# Mutating a nanobody against a putative pterin-4-alpha-carbinolamine dehydratase

The target is a putative pterin-4-alpha-carbinolamine dehydratase from Limnohabitans: MRAEKLNAAQIQEAVAKLDAWTLDTDTNTIEKTWTFDSFPTAMAFFAQAGALAERLDHHPEFLSTYTRMRVRLWTHDVNGLTHLDFELATAIDHLVATEFSQRVRSTEPPCA

The starting nanobody, numbered sequentially rather than by an antibody scheme, is: EVQLVESGGGLVQPGGSLTLSCAASGFTSGIVVMAWYRQAPGKKRELVAGINSNGITIYMDSVKGRFTISRDNAKNSVYLQMNSLRAEDTAVYYCAAYRLVGGDVKEYWGQGTLVTVSS

Predicted complex (target, then binder):
């Protein structure tokens, strides 16, 4: 499967189909944050989202503050966004909806 | 059960480096994440870094670029390389392991190792 860098119109269309992912045009990344009810839940999410990333051979950046998990996606090879970023974003949303929905507290920005 | 043993803590000057090690033993099959947490006096315990069975890593913002987590699967061990240490990195560092058993998450903790960053 070939991954080509998406243009701005393609990116806007793809982001509009996602649930609460934020586009950063300065870095050509998309990101979303979840706050989970506990560290074990956050780590289970990290493990399972990582398995999705491995299956797509497409690795997100994971960042945390307490039980808040931030996932950032881009395609390094093209220094931008490709369909793989949006495919993985969709898979992660599906994972949360099916396996973690009752254990997510919020998708709000982290507290200081 | 899973037992975790940390080592490598100590006193270091600002800007210095330390390597923490954590070895898992006992019933270690099914560990999907190993992680380092830290807790400074009067603060909540916070995740510092984690690594999953696929080698994907996670870091807290304040340590990214300075700390590196790695693992040796053959030894069921995880390491935290801490560079450019700052006074705010002073804490007890705990190793944790997470095992998925059916639909449950089992959490295991080490006893902690003290890291002090001071002039």
């Amino acid at each position: 499967m070939r991954a080509e860098k998406l243009n701005a119109a393609q990116i806007q269309e793809a982001v509009a189909k996602l649930d609460a992912w934020t586009l950063d045009t300065d870095t050509n990344t998309i990101e979303k944050t979840w706050t989970f009810d506990s560290f074990p839940t956050a780590m289970a999410f990290f493990a399972q989202a990582g398995a999705l990333a491995e299956r797509l051979d497409h690795h997100p950046e994971f960042l945390s503050t307490y039980t808040r998990m931030r996932v950032r996606l881009w395609t390094h090879d093209v220094n931008g966004l490709t369909h793989l970023d949006f495919e993985l974003a969709t898979a992660i949303d599906h994972l949360v909806a099916t396996e973690f929905s009752q254990r997510v507290r919020s998708t709000e920005p982290p507290c200081a | 059960e899973v037992q975790l043993v940390e080592s490598g803590g100590g006193l270091v000057q600002p800007g210095g480096s330390l390597t923490l090690s954590c070895a898992a033993s006992g019933f270690t099959s099914g560990i999907v994440v190993m992680a380092w947490y830290r807790q400074a006096p009067g603060k909540k315990r916070e995740l510092v870094a984690g690594i999953n069975s696929n080698g994907i890593t996670i870091y807290m913002d304040s340590v990214k670029g300075r700390f590196t987590i790695s693992r040796d699967n053959a030894k069921n061990s995880v390491y935290l390389q801490m560079n450019s240490l700052r006074a705010e990195d002073t804490a007890v560092y705990y190793c944790a392991a997470y095992r998925l058993v059916g639909g449950d998450v089992k959490e295991y903790w080490g006893q902690g190792t003290l890291v002090t960053v001071s002039s």

All the structures and outcomes described here are computed predictions, and none has been measured in the lab.

1. Ile56Asn, in the binder's CDR2, is expected to enhance affinity and becomes the parent, the design that later variants build on and are compared with. Isoleucine rests against target Phe46, Gly50, His59 and Phe62. Asparagine keeps both phenylalanine contacts and hydrogen-bonds to His59, which suggests that this partly polar spot rewards an amide over plain hydrocarbon.

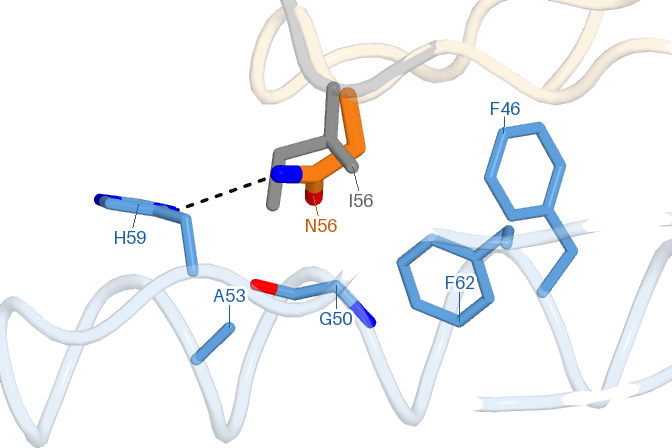
Ile56Asn, with the old side chain in gray, the new one in orange, and target Phe46, Gly50, Ala53, His59 and Phe62 in blue. Dashes in these pictures mark polar contacts in a single prediction; the discussion ignores those that don't recur across predictions.

2. Asn54Gly, also in CDR2, ranks far worse than the parent. The asparagine hydrogen-bonds to the backbone of target Ala51, and the variant has no reliably predicted binding mode. Glycine removes the side chain and loosens the backbone, either of which could unsettle the loop in this parent.

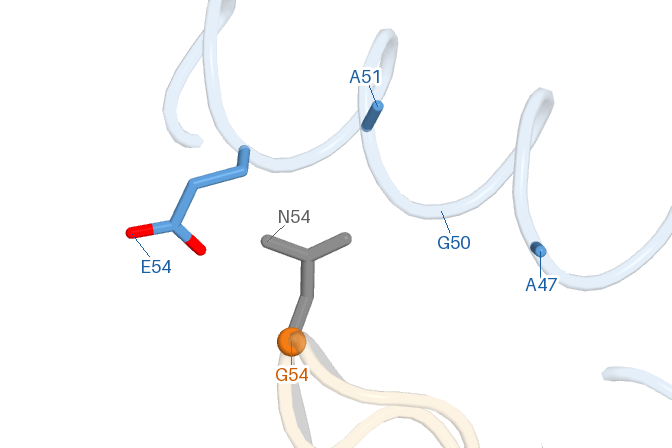
Asn54Gly laid onto the parent's pose, near target Ala47, Gly50, Ala51 and Glu54.

3. With Thr57Trp in CDR2, the modelled interaction gets much weaker. Threonine only grazes target Phe46 and Phe62, yet with tryptophan the nanobody can no longer be placed with confidence. A large ring may be hard to accommodate between binder residues 56 and 58, which both lie against the target.

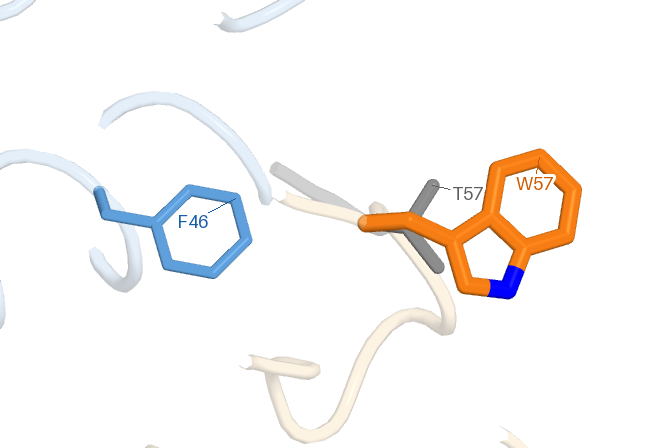
Thr57Trp beside target Phe46.

4. Gly50Leu, in the binder's CDR2, is predicted to be deleterious. Glycine hardly reaches target Phe46, whereas leucine presses against both Met43 and Phe46, and binder Tyr98 picks up target Phe39. However, binder Val33, Tyr37 and Lys44 lose their respective contacts with target Ala47, Phe39 and Tyr66. The added bulk seems to buy local packing at the expense of the wider fit.

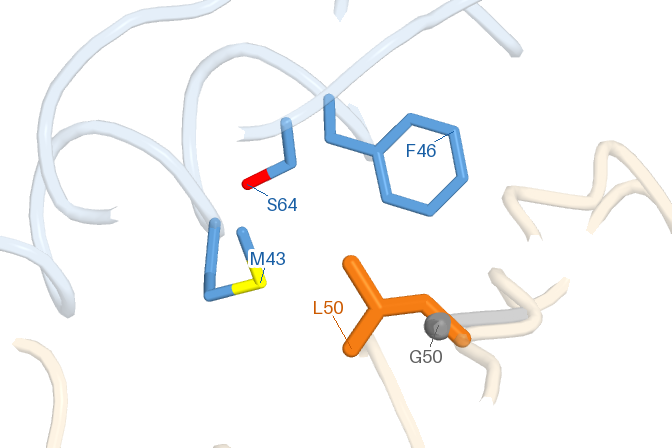
Binder Gly50Leu with target Met43, Phe46 and Ser64.

5. Asn52Tyr, another CDR2 mutation, is expected to reduce affinity sharply. Asparagine lies against target Phe46 and hydrogen-bonds to its backbone, while tyrosine yields no convincing complex. The ring is probably too large for a position so close to the target helix.

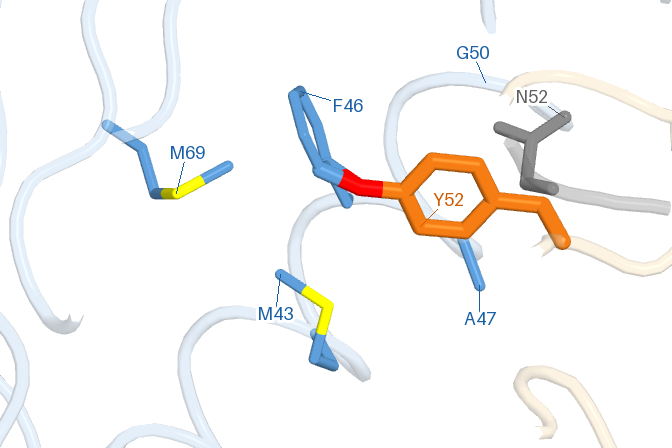
Asn52Tyr among target Met43, Phe46, Ala47, Gly50 and Met69.

6. Val33Asn, in CDR1, ranks much worse. Valine sits on a hydrophobic helical patch made of target Met43, Phe46 and Ala47, and the variant's placement is uncertain. Burying an amide there would likely cost its hydrogen bonds to water with little in return.

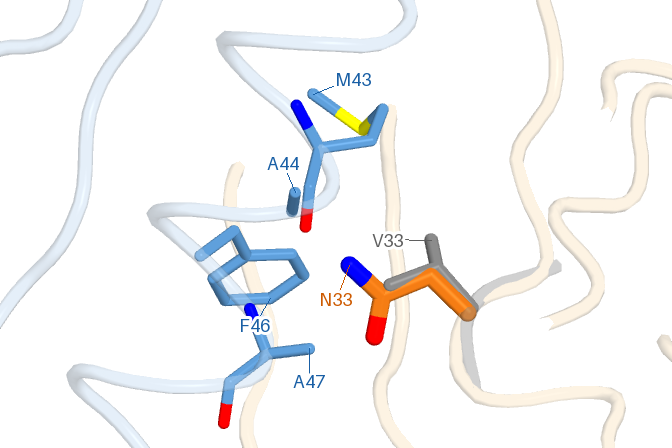
Val33Asn superimposed on the parent's pose, with target Met43, Ala44, Phe46 and Ala47.

7. Thr57His makes the modelled interaction weaker. Like threonine, histidine just brushes target Phe46 and Phe62. Elsewhere, the backbone hydrogen bond from binder Tyr59 to target Ser64 disappears, as does the contact of binder Glu46 with target Tyr66. As with tryptophan, a ring here may disturb how CDR2 lines up with the target strand.

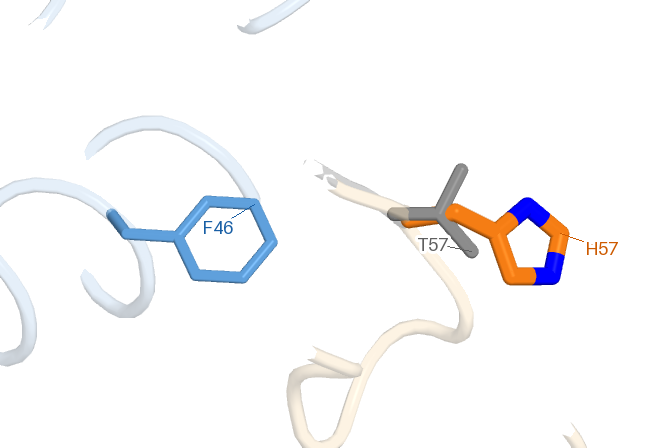
Thr57His next to target Phe46.

8. Gly50Glu in the binder is predicted to be strongly deleterious. Glycine's faint contact with target Phe46 gives way to a complex that cannot be modelled with confidence. Taken with the leucine result, this suggests there is little room here, and a charge beside hydrophobic residues probably adds to the penalty.

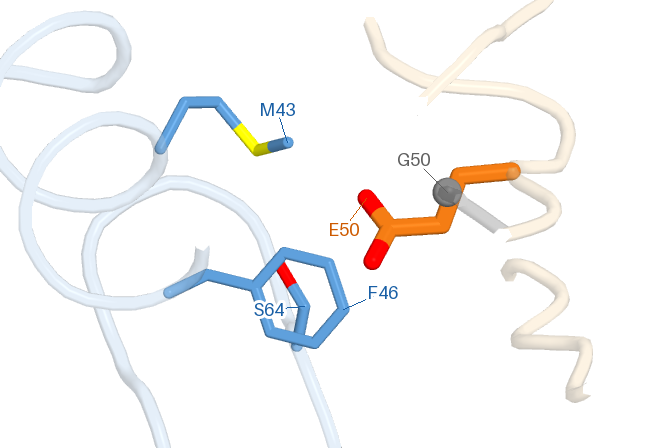
Binder Gly50Glu near target Met43, Phe46 and Ser64.

9. Tyr98Phe, in CDR3, ranks worse. Phenylalanine retains tyrosine's packing against target Pro40 and Met43 and adds Phe39. The contacts do not explain why losing the hydroxyl is unfavorable.

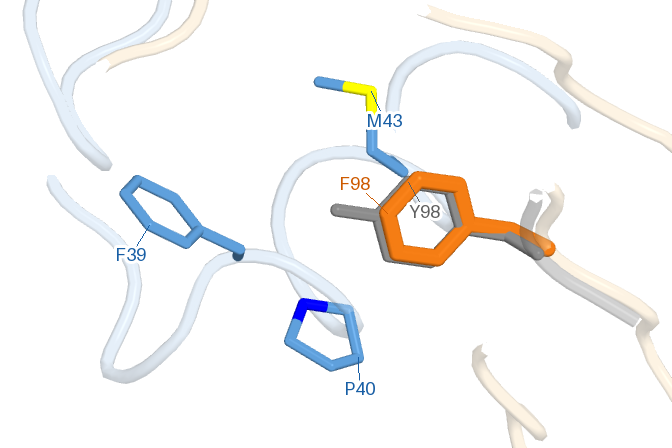
Tyr98Phe with target Phe39, Pro40 and Met43.

10. Val33Ala is expected to reduce affinity greatly. No dependable binding mode emerges once the valine on target Met43, Phe46 and Ala47 is trimmed to a methyl group. Alanine is nonpolar but small, and asparagine is similar in size to valine but polar, so the position appears to need both volume and hydrophobicity.

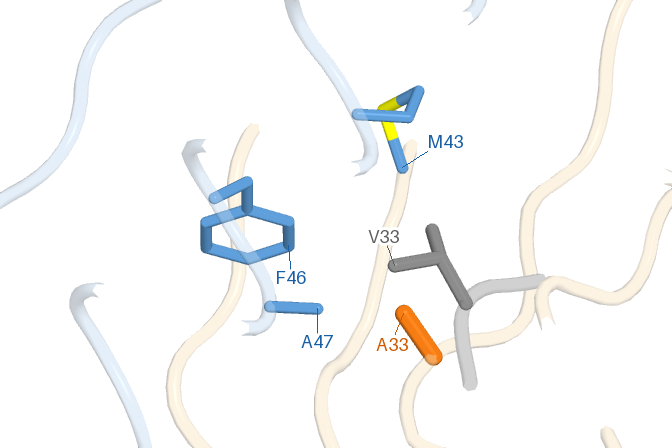
Val33Ala beside target Met43, Phe46 and Ala47.

11. The CDR2 pair Asn52Met/Asn56Gln ranks far worse. In the parent, these asparagines hydrogen-bond to the target's Phe46 backbone and His59, respectively, while the variant has no well-defined position on the target. Methionine lacks the amide and glutamine holds it farther out, but their effects cannot be separated.

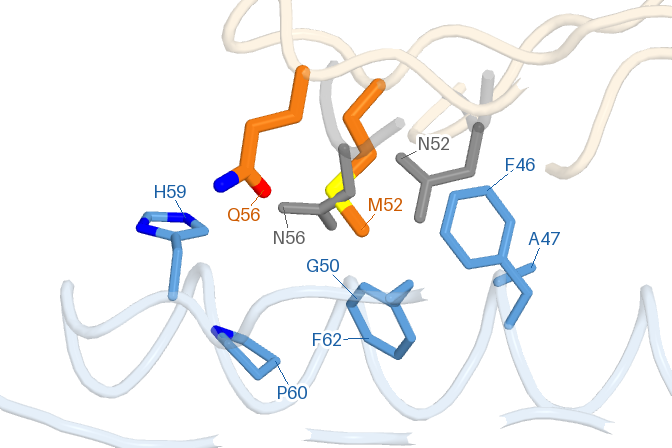
Asn52Met/Asn56Gln among target Phe46, Ala47, Gly50, His59 and Phe62.

12. With Tyr98Ile, the modelled interaction becomes far weaker. Tyrosine covers target Pro40 and Met43, and the isoleucine variant gives no trustworthy complex. Since phenylalanine costs less, a flat aromatic ring seems to suit this surface better than a branched chain.

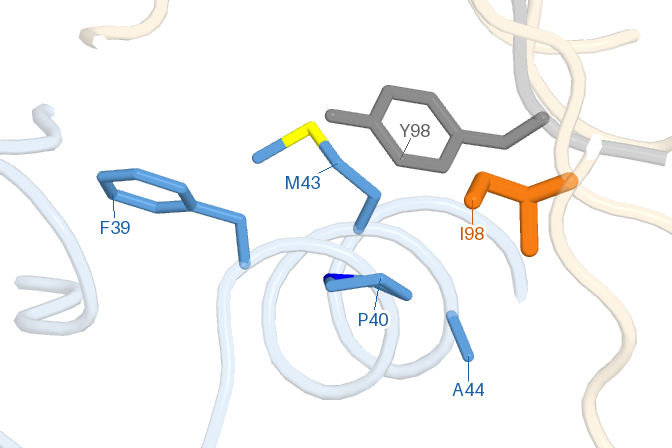
Tyr98Ile near target Phe39, Pro40, Met43 and Ala44.

13. Asn52Trp/Tyr98Phe, spanning CDR2 and CDR3, is predicted to be highly deleterious. The original residues meet target Phe46, Pro40 and Met43, but the variant is too uncertain for contacts to be assigned. Tyr98Phe is already unfavorable alone, and tryptophan plausibly adds the crowding suspected for tyrosine at binder position 52.

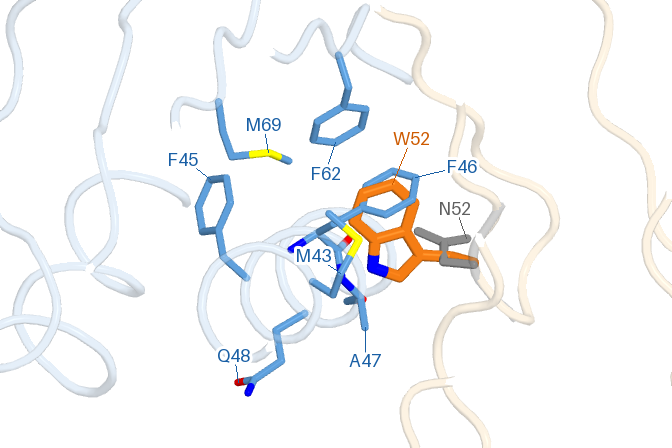
Asn52Trp laid onto the parent's pose, with target residues including Met43, Phe46, Ala47 and Phe62.

14. Glu107Asn, in CDR3, ranks worse, leaving Ile56Asn as the only mutation kept so far. Glutamate leans on target Pro40, whereas asparagine finds no steady partner. The nanobody shifts, binder Asn52 and Asn56 lose their hydrogen bonds to target Phe46 and His59, and binder Glu46 leaves target Tyr66. Glu107 may therefore help set the overall orientation.

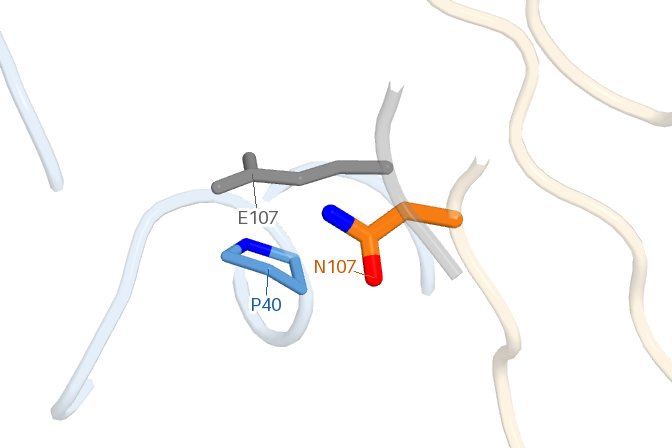
Glu107Asn beside target Pro40.

15. Tyr59Phe, in CDR2, is predicted to be beneficial and joins Ile56Asn in the parent. Both residues make the same backbone-to-backbone hydrogen bond with target Ser64, which needs no side-chain hydroxyl. In CDR3, binder Leu100 gains a contact with target Ala44. The benefit may be indirect, since the local contacts do not account for it.

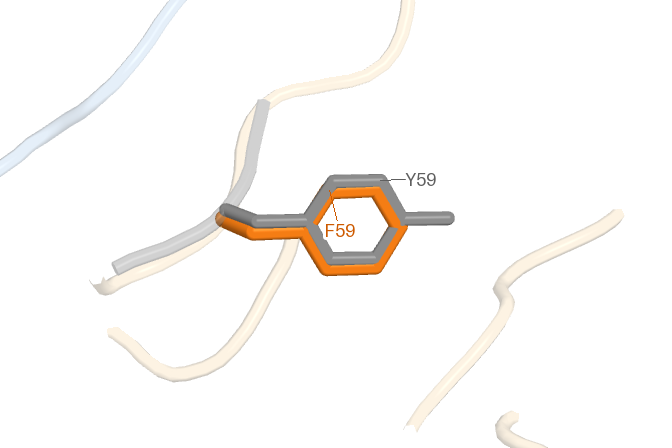
Tyr59Phe, with no target residue close enough to be drawn.

16. With Asn52Thr/Asn54Gly, the modelled interaction gets stronger, and both mutations are carried forward. Threonine stays against target Phe46 without the backbone hydrogen bond. Glycine gives up asparagine's packing on target Gly50 and Glu54 and its bond to Ala51, and merely skims Glu54. Binder Val33 and Glu107 also lose target Met43 and Pro40, respectively. In exchange, binder Asn56 gains hydrogen bonds to target Glu54 and the Gly50 backbone. Asn54Gly alone ranks far worse in an earlier parent, so its effect appears to depend on context, perhaps because the pair lets the loop settle around Asn56.

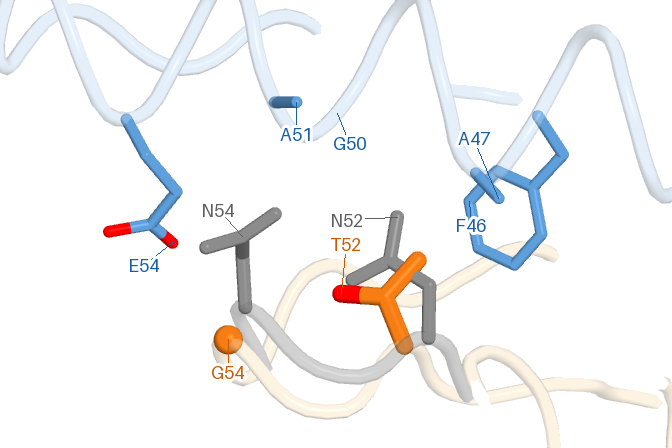
Asn52Thr/Asn54Gly with target Phe46, Ala47, Gly50, Ala51 and Glu54.

17. Ile58Trp, in CDR2, is expected to reduce affinity substantially and is not kept. Isoleucine nestles between helix and strands, touching target Phe46, Phe62, Leu63, Ser64 and Met69. With tryptophan no credible complex is predicted, probably because the ring overfills this site.

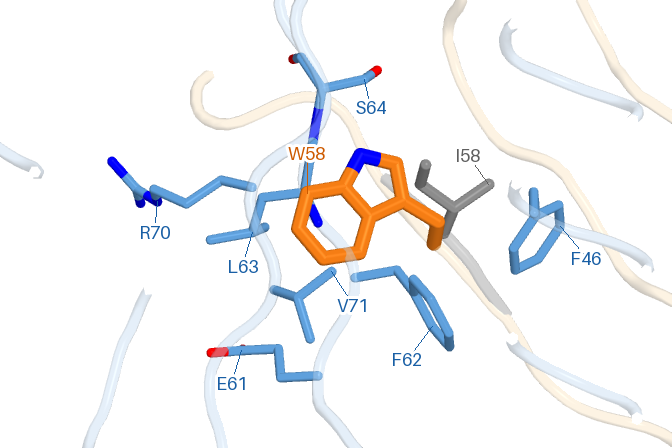
Ile58Trp superimposed on the parent's pose, with target residues including Phe46, Phe62, Leu63 and Ser64.

The best design overall carries Asn52Thr/Asn54Gly/Ile56Asn/Tyr59Phe. It ranks far better than the start, and its interface is predicted with moderate confidence.

Its sequence is: EVQLVESGGGLVQPGGSLTLSCAASGFTSGIVVMAWYRQAPGKKRELVAGITSGGNTIFMDSVKGRFTISRDNAKNSVYLQMNSLRAEDTAVYYCAAYRLVGGDVKEYWGQGTLVTVSS

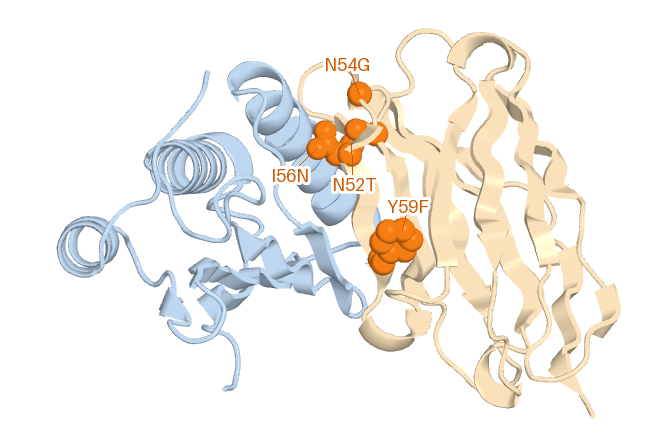
The final complex, with the target in pale blue, the binder in pale orange and the side chains that differ from the start as orange spheres.

The predictions favor a binder that covers the target's hydrophobic helix face around Phe46 and Ala47 with compact side chains: Val33, Thr52 and Ile58. Beside them, binder Asn56 supplies a short amide that hydrogen-bonds to target Gly50, Glu54 and His59, with binder Gly54 favored only in the variant that also has Thr52. Toward target Pro40 and Met43, tyrosine is the preferred residue of those tried at binder position 98, with Leu100 and Val105 adding nonpolar contacts along the helix. At the target strands, the backbone of binder Phe59 pairs with Phe62 and Ser64, while framework Asp61 and Lys64 form salt bridges with target Arg70 and Glu61, although no variant tests these charges.

In the binder, the predictions disfavor bulk or charge in place of Gly50, large rings at 52, 57 and 58, a smaller or polar residue at 33, and asparagine in place of Glu107. They reward a close fit across the whole interface more than extra packing at any one position.